# Designing a nanobody against ribosomal silencing factor RsfS

The target is RsfS from Chloroflexota, a member of a bacterial protein family that keeps the two ribosomal subunits from joining. The site addressed here spans several β-strands, neighbouring loops and a helical stretch near the C-terminus.

Target sequence: MSKEVNQTELKDRDLEELARFAAEIVSDSFASDILLLNISNKSAFTDFMIILTVDSSRQMSAVAEDLEIEMKSKGINKFRKEGAANSGWVVVDFGDIVVHLFGKDEREYYALDDIWSGAQQLLRIQ

Starting nanobody (VHH) sequence: EVQLQASGGGFVQPGGSLRLSCAASGYLGDRNVMGWFRQAPGKEREFVSAITTPGPALTYYADSVKGRFTISRDNSKNTVYLQMNSLRAEDTATYYCAPGRYGTDWSDVNEYDYWGQGTQVTVSS

A model of the two together, with the target as the first chain:
Amino acid sequence: MSKEVNQTELKDRDLEELARFAAEIVSDSFASDILLLNISNKSAFTDFMIILTVDSSRQMSAVAEDLEIEMKSKGINKFRKEGAANSGWVVVDFGDIVVHLFGKDEREYYALDDIWSGAQQLLRIQ
Amino acid sequence: EVQLQASGGGFVQPGGSLRLSCAASGYLGDRNVMGWFRQAPGKEREFVSAITTPGPALTYYADSVKGRFTISRDNSKNTVYLQMNSLRAEDTATYYCAPGRYGTDWSDVNEYDYWGQGTQVTVSS
């Protein structure tokens, strides 16, 4: 059994568990319409994508902060955050997991759900 | 019709820096990603970096350039930049930019259907 094969399999399982943890964080922070996708077979740029809806720029900032704090507790300290909460679209990029936070109107307008409709859906929380 | 102008190439010694620009004009349609690719003589075109336009910037880099290259954008000028630091002989190539789509594999050359002129980067002592 190759050491690289074992490490790849363990990393994939740990990463999916981490992505599910991130989805739980945003759900506990009262985000809605949460969608977790496995896009690893569709793209090389990331493995998991979370798309969620918030009702206000204040909630967007709060959800992003909760996500950053709780991911840090799992040892995930390196990330990039792009977009302003008052713009209605913020991305928190942990590398292998990318989280898209949307206002309701912006989610419908940019339609990432439709763009990635062929990806494996791991979790949907209304 | 979209037009792409890649520029900023040149001759540089190993360890040096260059900044490439890709200015887009015309109608881009639903293309919301700009990718940089490169092609050395006798080799296939390979992915270098990509950035989303519009919305929040999401970036991706080939492993071979991570930490040395930085992609950025100025949406007011419809221009994407590639800052190349710590250049090596292996970075010698013609560099191309191409518009792509968010929901595709940005590293896959086959997902890009229009290519501008390239700009030559030569890293040599």

Residues are numbered sequentially along each chain, not by an antibody scheme. The nanobody's CDR2 loop lies against the target's strands around Trp89 and Val91, while CDR3 reaches from the target's Phe45 loop to its helical Leu112 and Trp116. All structures and outcomes are computed rather than measured, with effects on binding inferred by scoring the interfaces of predicted complexes. Each variant is built from and compared with the working design, the best nanobody so far.

Variant 1. The substitution Ala57→Glu changes a CDR2 residue that only grazes the target's Glu82. It is predicted to impair binding severely, and Ala57 stays. No reliable pose emerges, but repulsion between neighbouring carboxylates is a likely cause.

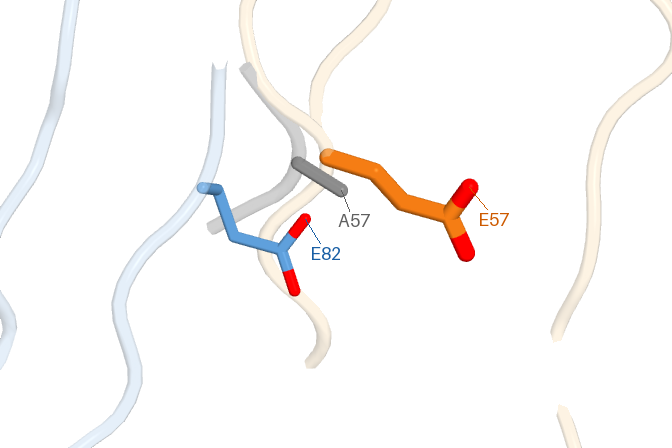
Ala57→Glu beside target Glu82, with the old side chain in gray, the new one in orange and the target in blue. These views use one predicted model apiece and draw its polar contacts as dashes; some don't hold up in repeat predictions, and the text doesn't count them.

Variant 2. Pro56→Asp, Ala57→Met and Thr59→Ile in CDR2 are combined with Gly103→Ile in CDR3. Pro56 nestles against target Glu82, Gly83, Trp89, Val90 and Val91, and Thr59 hydrogen-bonds to target Arg80. Ala57 brushes target Glu82, as Gly103 does target Ile115 and Trp116. The combination is far inferior by the score and is dropped. With no trustworthy pose, the loss cannot be assigned to one substitution.

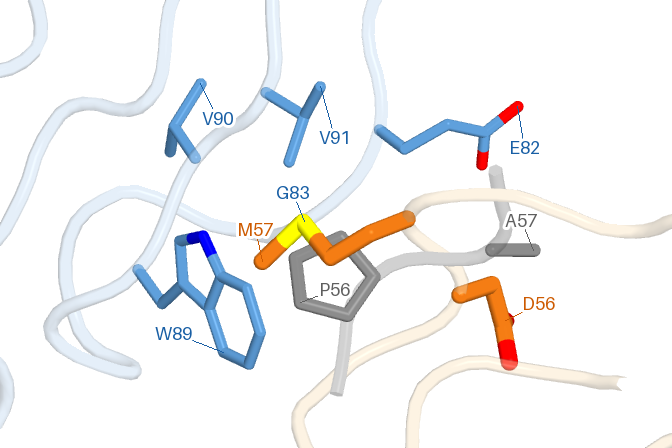
Pro56→Asp and Ala57→Met with target Glu82, Gly83, Trp89, Val90 and Val91.

Variant 3. Pro56→Ser alone replaces the ring that rests on the target's Trp89 and Val91 patch. The result is a large predicted loss, so proline remains. The binding geometry becomes uncertain; serine probably supplies neither the nonpolar surface nor the backbone restraint of proline.

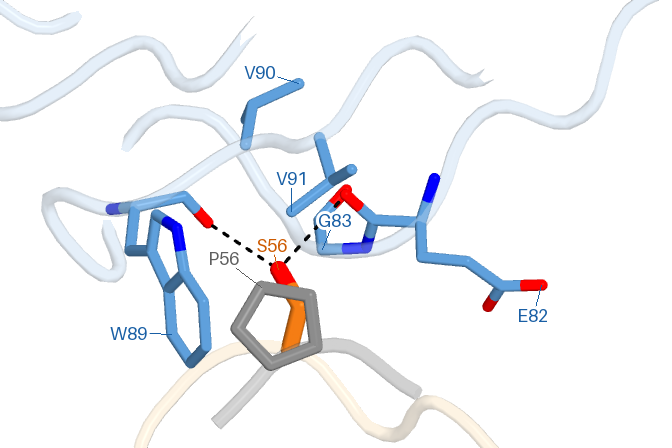
Pro56→Ser with target Glu82, Gly83, Trp89, Val90 and Val91.

Variant 4. In CDR3, Tyr102→Val exchanges a residue that hydrogen-bonds to target His100 and lies against target Leu112 and Trp116. This is predicted to diminish binding greatly and is not kept. New contacts cannot be assigned, but valine lacks the hydroxyl and is presumably too short to bridge strand and helix.

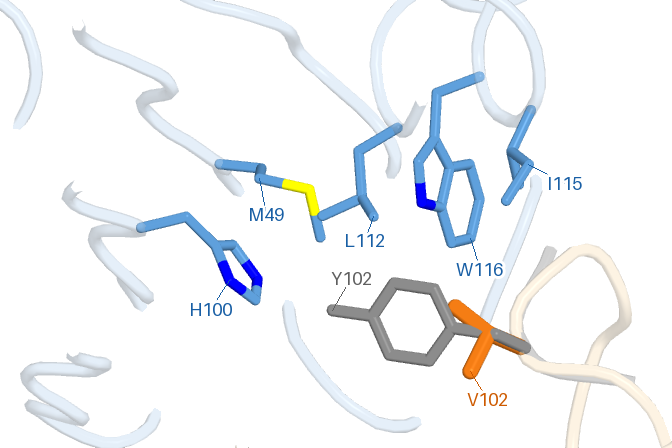
Tyr102→Val, overlaid on the working design's pose, near target His100, Leu112 and Trp116.

Variant 5. Leu58→Arg alters the CDR2 side chain that sits on target Val91, Asp93 and Val98. The substitution is predicted to be very harmful, and leucine is retained. No dependable complex is obtained. Although arginine could in principle pair with Asp93, the valines probably make poor neighbours for a long, charged side chain.

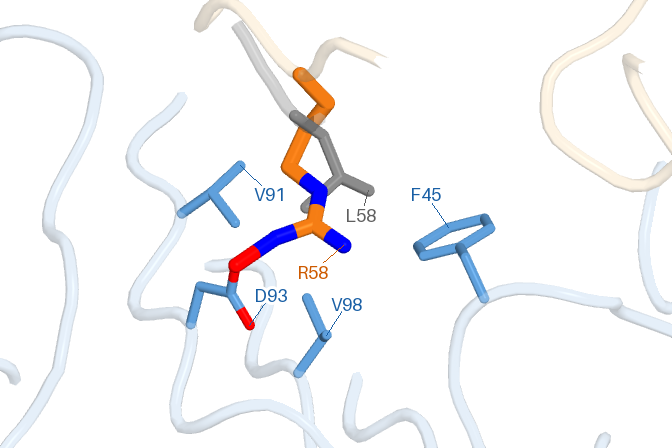
Leu58→Arg among target Phe45, Val91, Asp93 and Val98.

Variant 6. Gly103→Phe adds an aromatic ring where CDR3 lightly touches target Ile115 and Trp116. By the score it is far inferior, and glycine stays. The pose is unresolved; the ring may lack room, or the loop may need a backbone conformation that favors glycine.

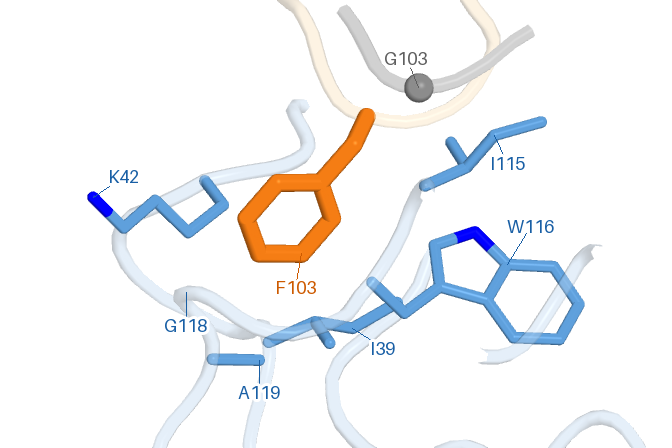
Gly103→Phe near target Lys42, Ile115 and Trp116.

Variant 7. Asp105→Gly removes the side chain of a CDR3 residue that leans on target Ser43. A large predicted loss follows, leaving the working design unchanged. The nanobody cannot be placed with confidence, perhaps because glycine both gives up contact surface and loosens the loop.

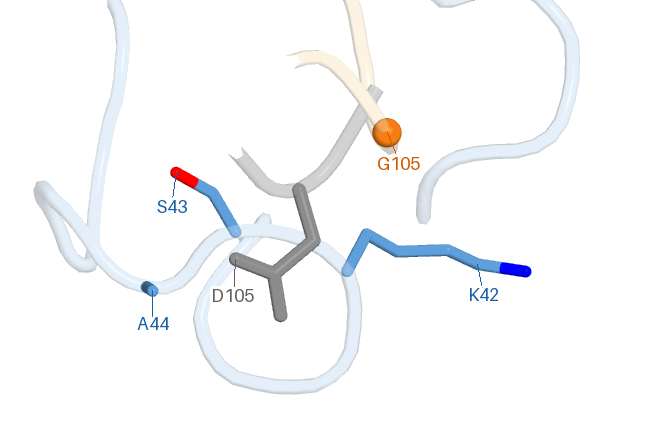
Asp105→Gly beside target Lys42, Ser43 and Ala44.

Variant 8. Ser107→Asn enlarges a CDR3 residue in marginal contact with target Ala44. It is predicted to impair binding, though less than the preceding variants, and is set aside. There is no reliable pose, and so faint an original contact does not explain the result.

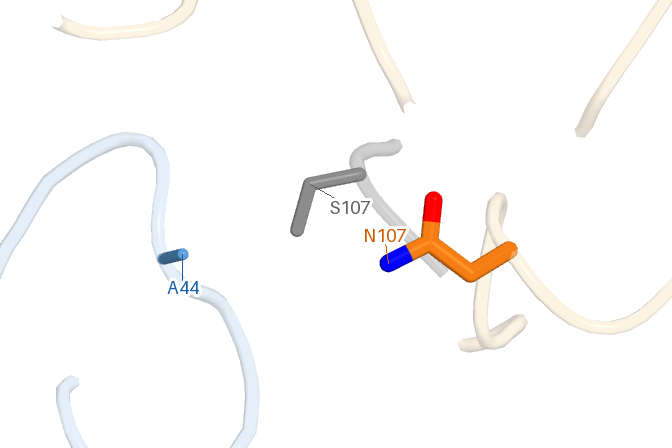
Ser107→Asn, overlaid on the working design's pose, beside target Ala44.

Variant 9. Pro56→Phe, Thr59→Ile, Asp105→Ser and Ser107→Arg are made together. On the target, the original residues meet the Trp89 patch, Arg80, Ser43 and, faintly, Ala44, respectively. The set is predicted to diminish binding sharply and is discarded. Its contacts are uncertain, though crowding at position 56 and removal of the threonine hydroxyl could both contribute.

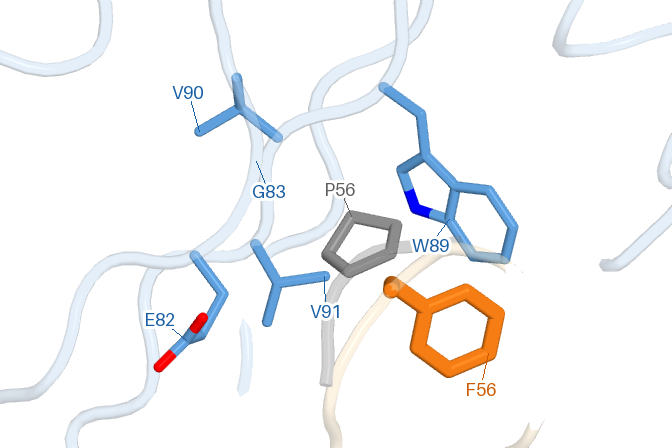
Pro56→Phe, overlaid on the working design's pose, with target Glu82, Trp89 and Val91.

Variant 10. Pro56→Tyr and Leu58→Gly change the residues flanking target Val91, while Tyr102→Ser and Asp105→Thr change those meeting target His100 and Ser43. This variant is much inferior by the score and goes no further. It yields no convincing pose, plausibly because both loops lose packing at once.

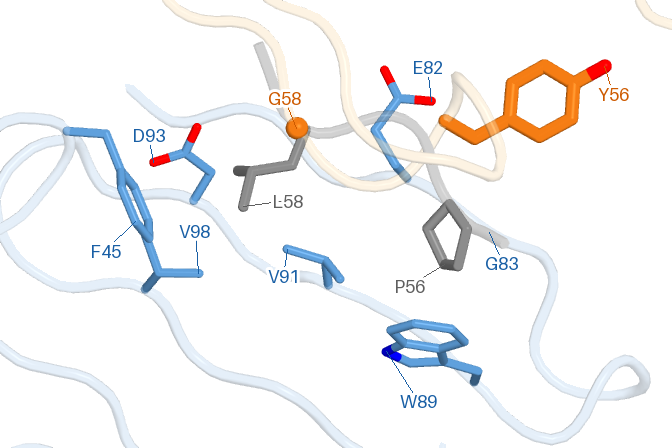
Pro56→Tyr and Leu58→Gly, overlaid on the working design's pose, with target Phe45, Trp89, Val91 and Val98.

Variant 11. Pro56→Ala and Leu58→Pro, at residues lying on the target's strands, accompany Tyr102→Ile and Gly103→Ala, at residues next to target Trp116. Together they are predicted to be very harmful, and none is kept. No pose can be trusted. The replacements are all nonpolar, which suggests that hydrophobicity without a matching shape is insufficient.

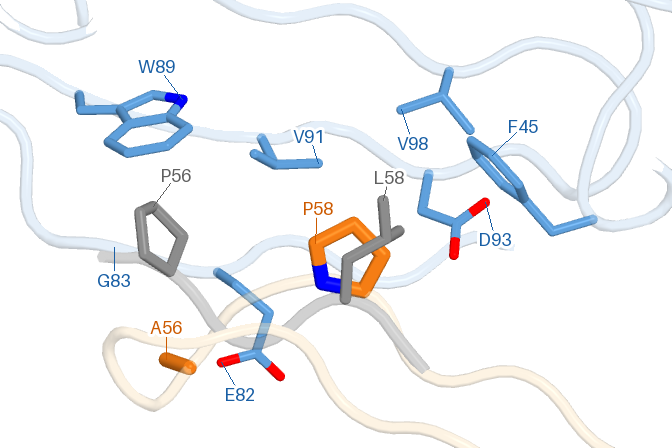
Pro56→Ala and Leu58→Pro, overlaid on the working design's pose, with target Phe45, Trp89, Val91 and Val98.

Variant 12. The substitutions are Gly55→Val, Pro56→Thr, Gly103→Gln and Trp106→Asp. Gly55 skims target Trp89, against which Pro56 rests; Gly103 skims the target helix; and Trp106 presses on target Phe45. The predicted loss is large, so the starting sequence remains the working design. Exchanging an aromatic contact for a carboxylate may contribute, but the pose is uncertain and no cause is isolated.

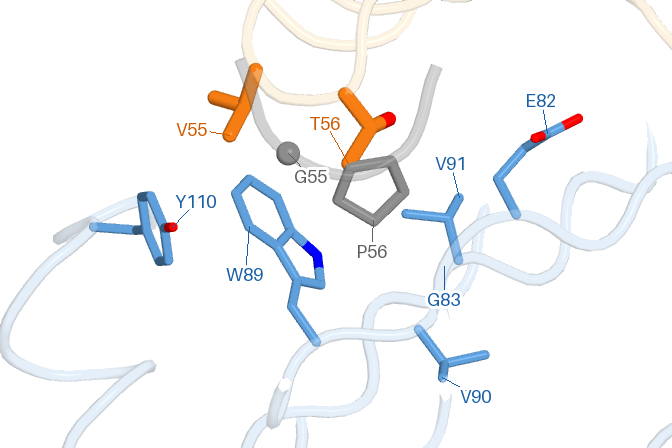
Pro56→Thr and Gly55→Val with target Glu82, Trp89, Val91 and Tyr110.

Variant 13. Pro54→Val changes a CDR2 residue that has no consistent target contact. It is predicted to improve binding and enters the working design. Val54 now packs against target Tyr110, and the nanobody's Phe47 and Ser107 meet target Phe45. Meanwhile, Leu58 loses contact with target Val98, and framework Tyr60 loses its hydrogen bond and packing with target Ala44. The gain may reflect the new nonpolar contact, a resettling of the loop without proline, or both.

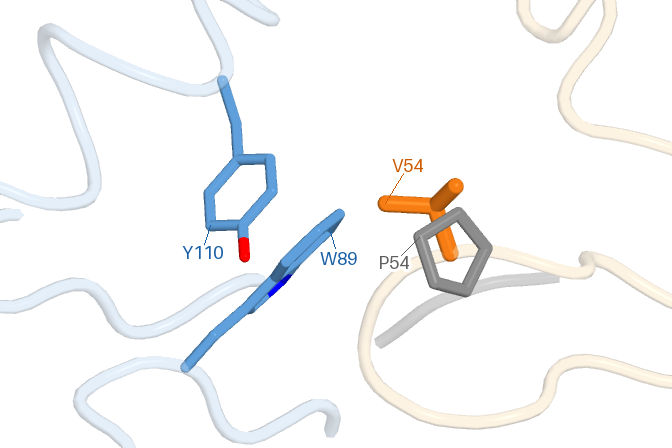
Pro54→Val near target Trp89 and Tyr110.

Variant 14. Thr59→Tyr replaces the CDR2 residue that hydrogen-bonds to target Arg80. The variant is superior by the score and becomes the working design. Tyr59 packs along Arg80 and forms a backbone hydrogen bond with it, while the nanobody's Tyr60 gains a hydrogen bond to target Thr46. An aromatic ring probably offers arginine a broader surface than threonine can.

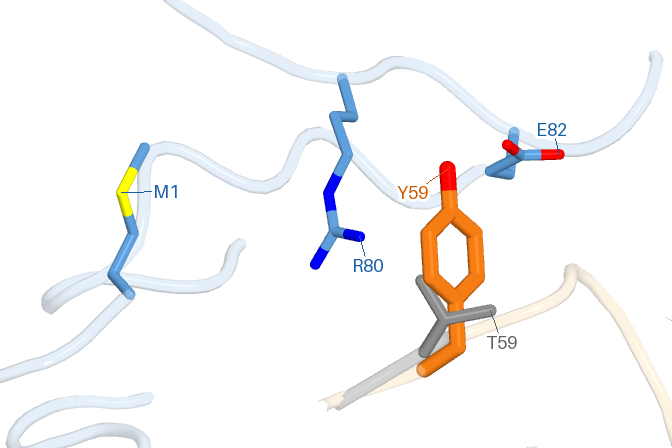
Thr59→Tyr with target Arg80 and Glu82.

Variant 15. Val54→Trp and Ala57→Arg in CDR2 are joined by Thr104→Gly and Asp105→Met in CDR3. Val54 contacts target Tyr110, and Ala57 grazes target Glu82. Thr104 brushes target Lys42, with which Asp105 now shares a backbone-to-backbone hydrogen bond. The combination is predicted to boost binding and is carried forward whole. Trp54 spreads across target Trp89, Tyr110, Leu112 and Ile115, Arg57 forms a salt bridge with target Glu82, and Met105 lies along target Lys42, Ser43 and Ala44; Gly104 remains peripheral. Elsewhere, Tyr59 trades its backbone hydrogen bond for another to target Arg80, Tyr60 gives up target Thr46 and returns to Ala44, and target Phe45 gains the nanobody's Tyr102 while losing its Phe47. Fuller hydrophobic packing and charge pairing are plausible reasons, though this variant cannot separate them.

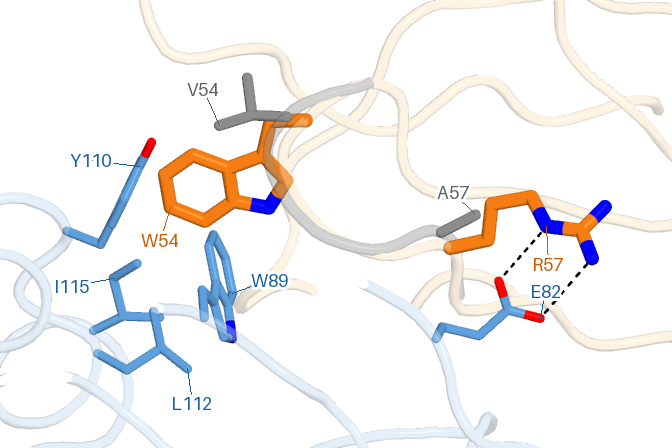
Val54→Trp and Ala57→Arg with target Glu82, Trp89, Tyr110, Leu112 and Ile115.

Variant 16. Pro56→Gly removes the ring that still sits on the target's Trp89 and Val91 patch. This is predicted to impair binding greatly, and proline is kept. No credible pose results. As with serine, lost packing and added flexibility are the likely causes.

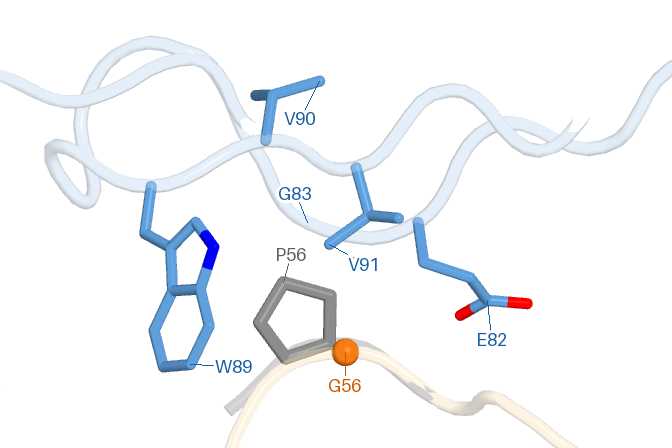
Pro56→Gly with target Glu82, Gly83, Trp89, Val90 and Val91.

Variant 17. Pro56→Arg places a positive charge where proline touches that same patch, including target Glu82. The variant is far inferior by the score and is not adopted. Its placement is uncertain, but any attraction to Glu82 apparently cannot make up for the fit of a compact, rigid ring.

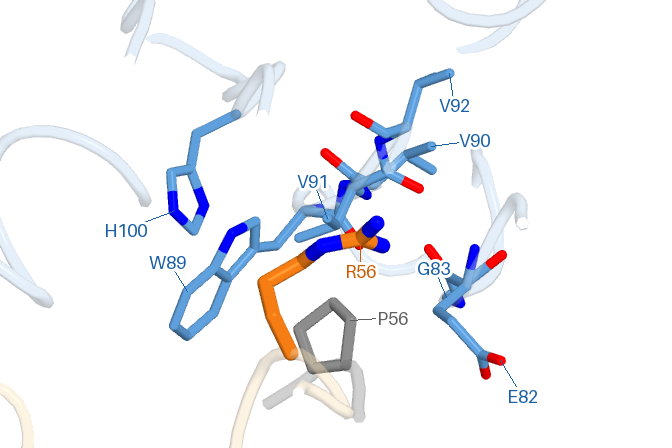
Pro56→Arg, overlaid on the working design's pose, with target Glu82, Trp89, Val91 and His100.

Variant 18. Arg57→His exchanges the residue that forms the salt bridge with target Glu82. The outcome is a predicted loss, and arginine stays. His57 still packs against Glu82 and hydrogen-bonds to it, but the salt bridge is gone. Because histidine is mostly neutral at physiological pH, this suggests that positive charge is valuable here, consistent with the result for glutamate.

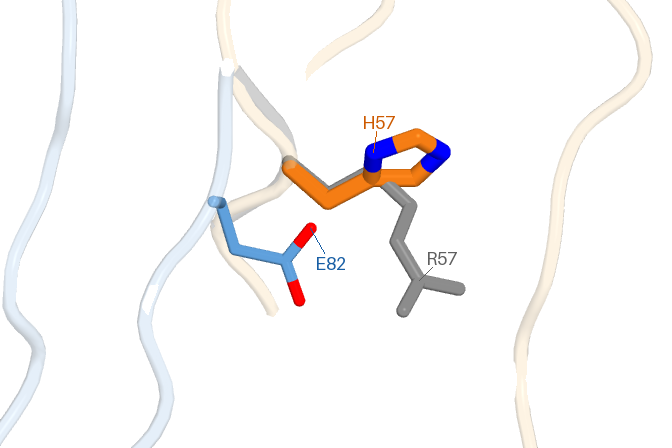
Arg57→His beside target Glu82.

The best design overall is variant 15, which differs from the start by Pro54→Trp, Ala57→Arg, Thr59→Tyr, Thr104→Gly and Asp105→Met. It is far superior to the starting nanobody by the score, and its interface is predicted with confidence.

Final sequence: EVQLQASGGGFVQPGGSLRLSCAASGYLGDRNVMGWFRQAPGKEREFVSAITTWGPRLYYYADSVKGRFTISRDNSKNTVYLQMNSLRAEDTATYYCAPGRYGGMWSDVNEYDYWGQGTQVTVSS

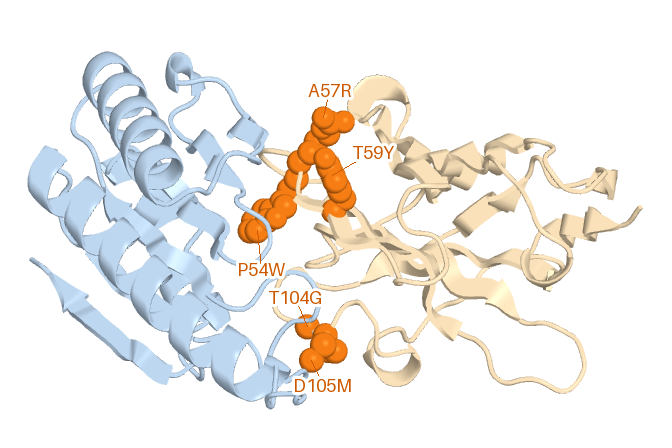
The whole final complex, with the target in pale blue, the nanobody in pale orange and the side chains that differ from the start as orange spheres.

The predictions favor a binder that covers the target's strands with a rigid Pro56 and a nonpolar Leu58, and links target His100 to the helix through Tyr102. They also favor a hydrophobic residue at position 54 facing target Tyr110, a positive charge at 57 opposite target Glu82, and tyrosine at 59 against target Arg80. The binder's aromatic Tyr60 and Trp106 cover target Phe45, and its Met105 follows the adjoining loop, although none of these, nor Trp54 or Gly104, is tested alone.

The predictions disfavor replacing Pro56, whether by a smaller or a larger residue. They likewise argue against an acid at binder position 57, arginine at 58, a short side chain at 102, a bulky one at 103, glycine at 105 and asparagine at 107. The favored pattern preserves the central proline, leucine and tyrosine, and surrounds them with side chains that complement the target's nearby nonpolar surfaces and charges.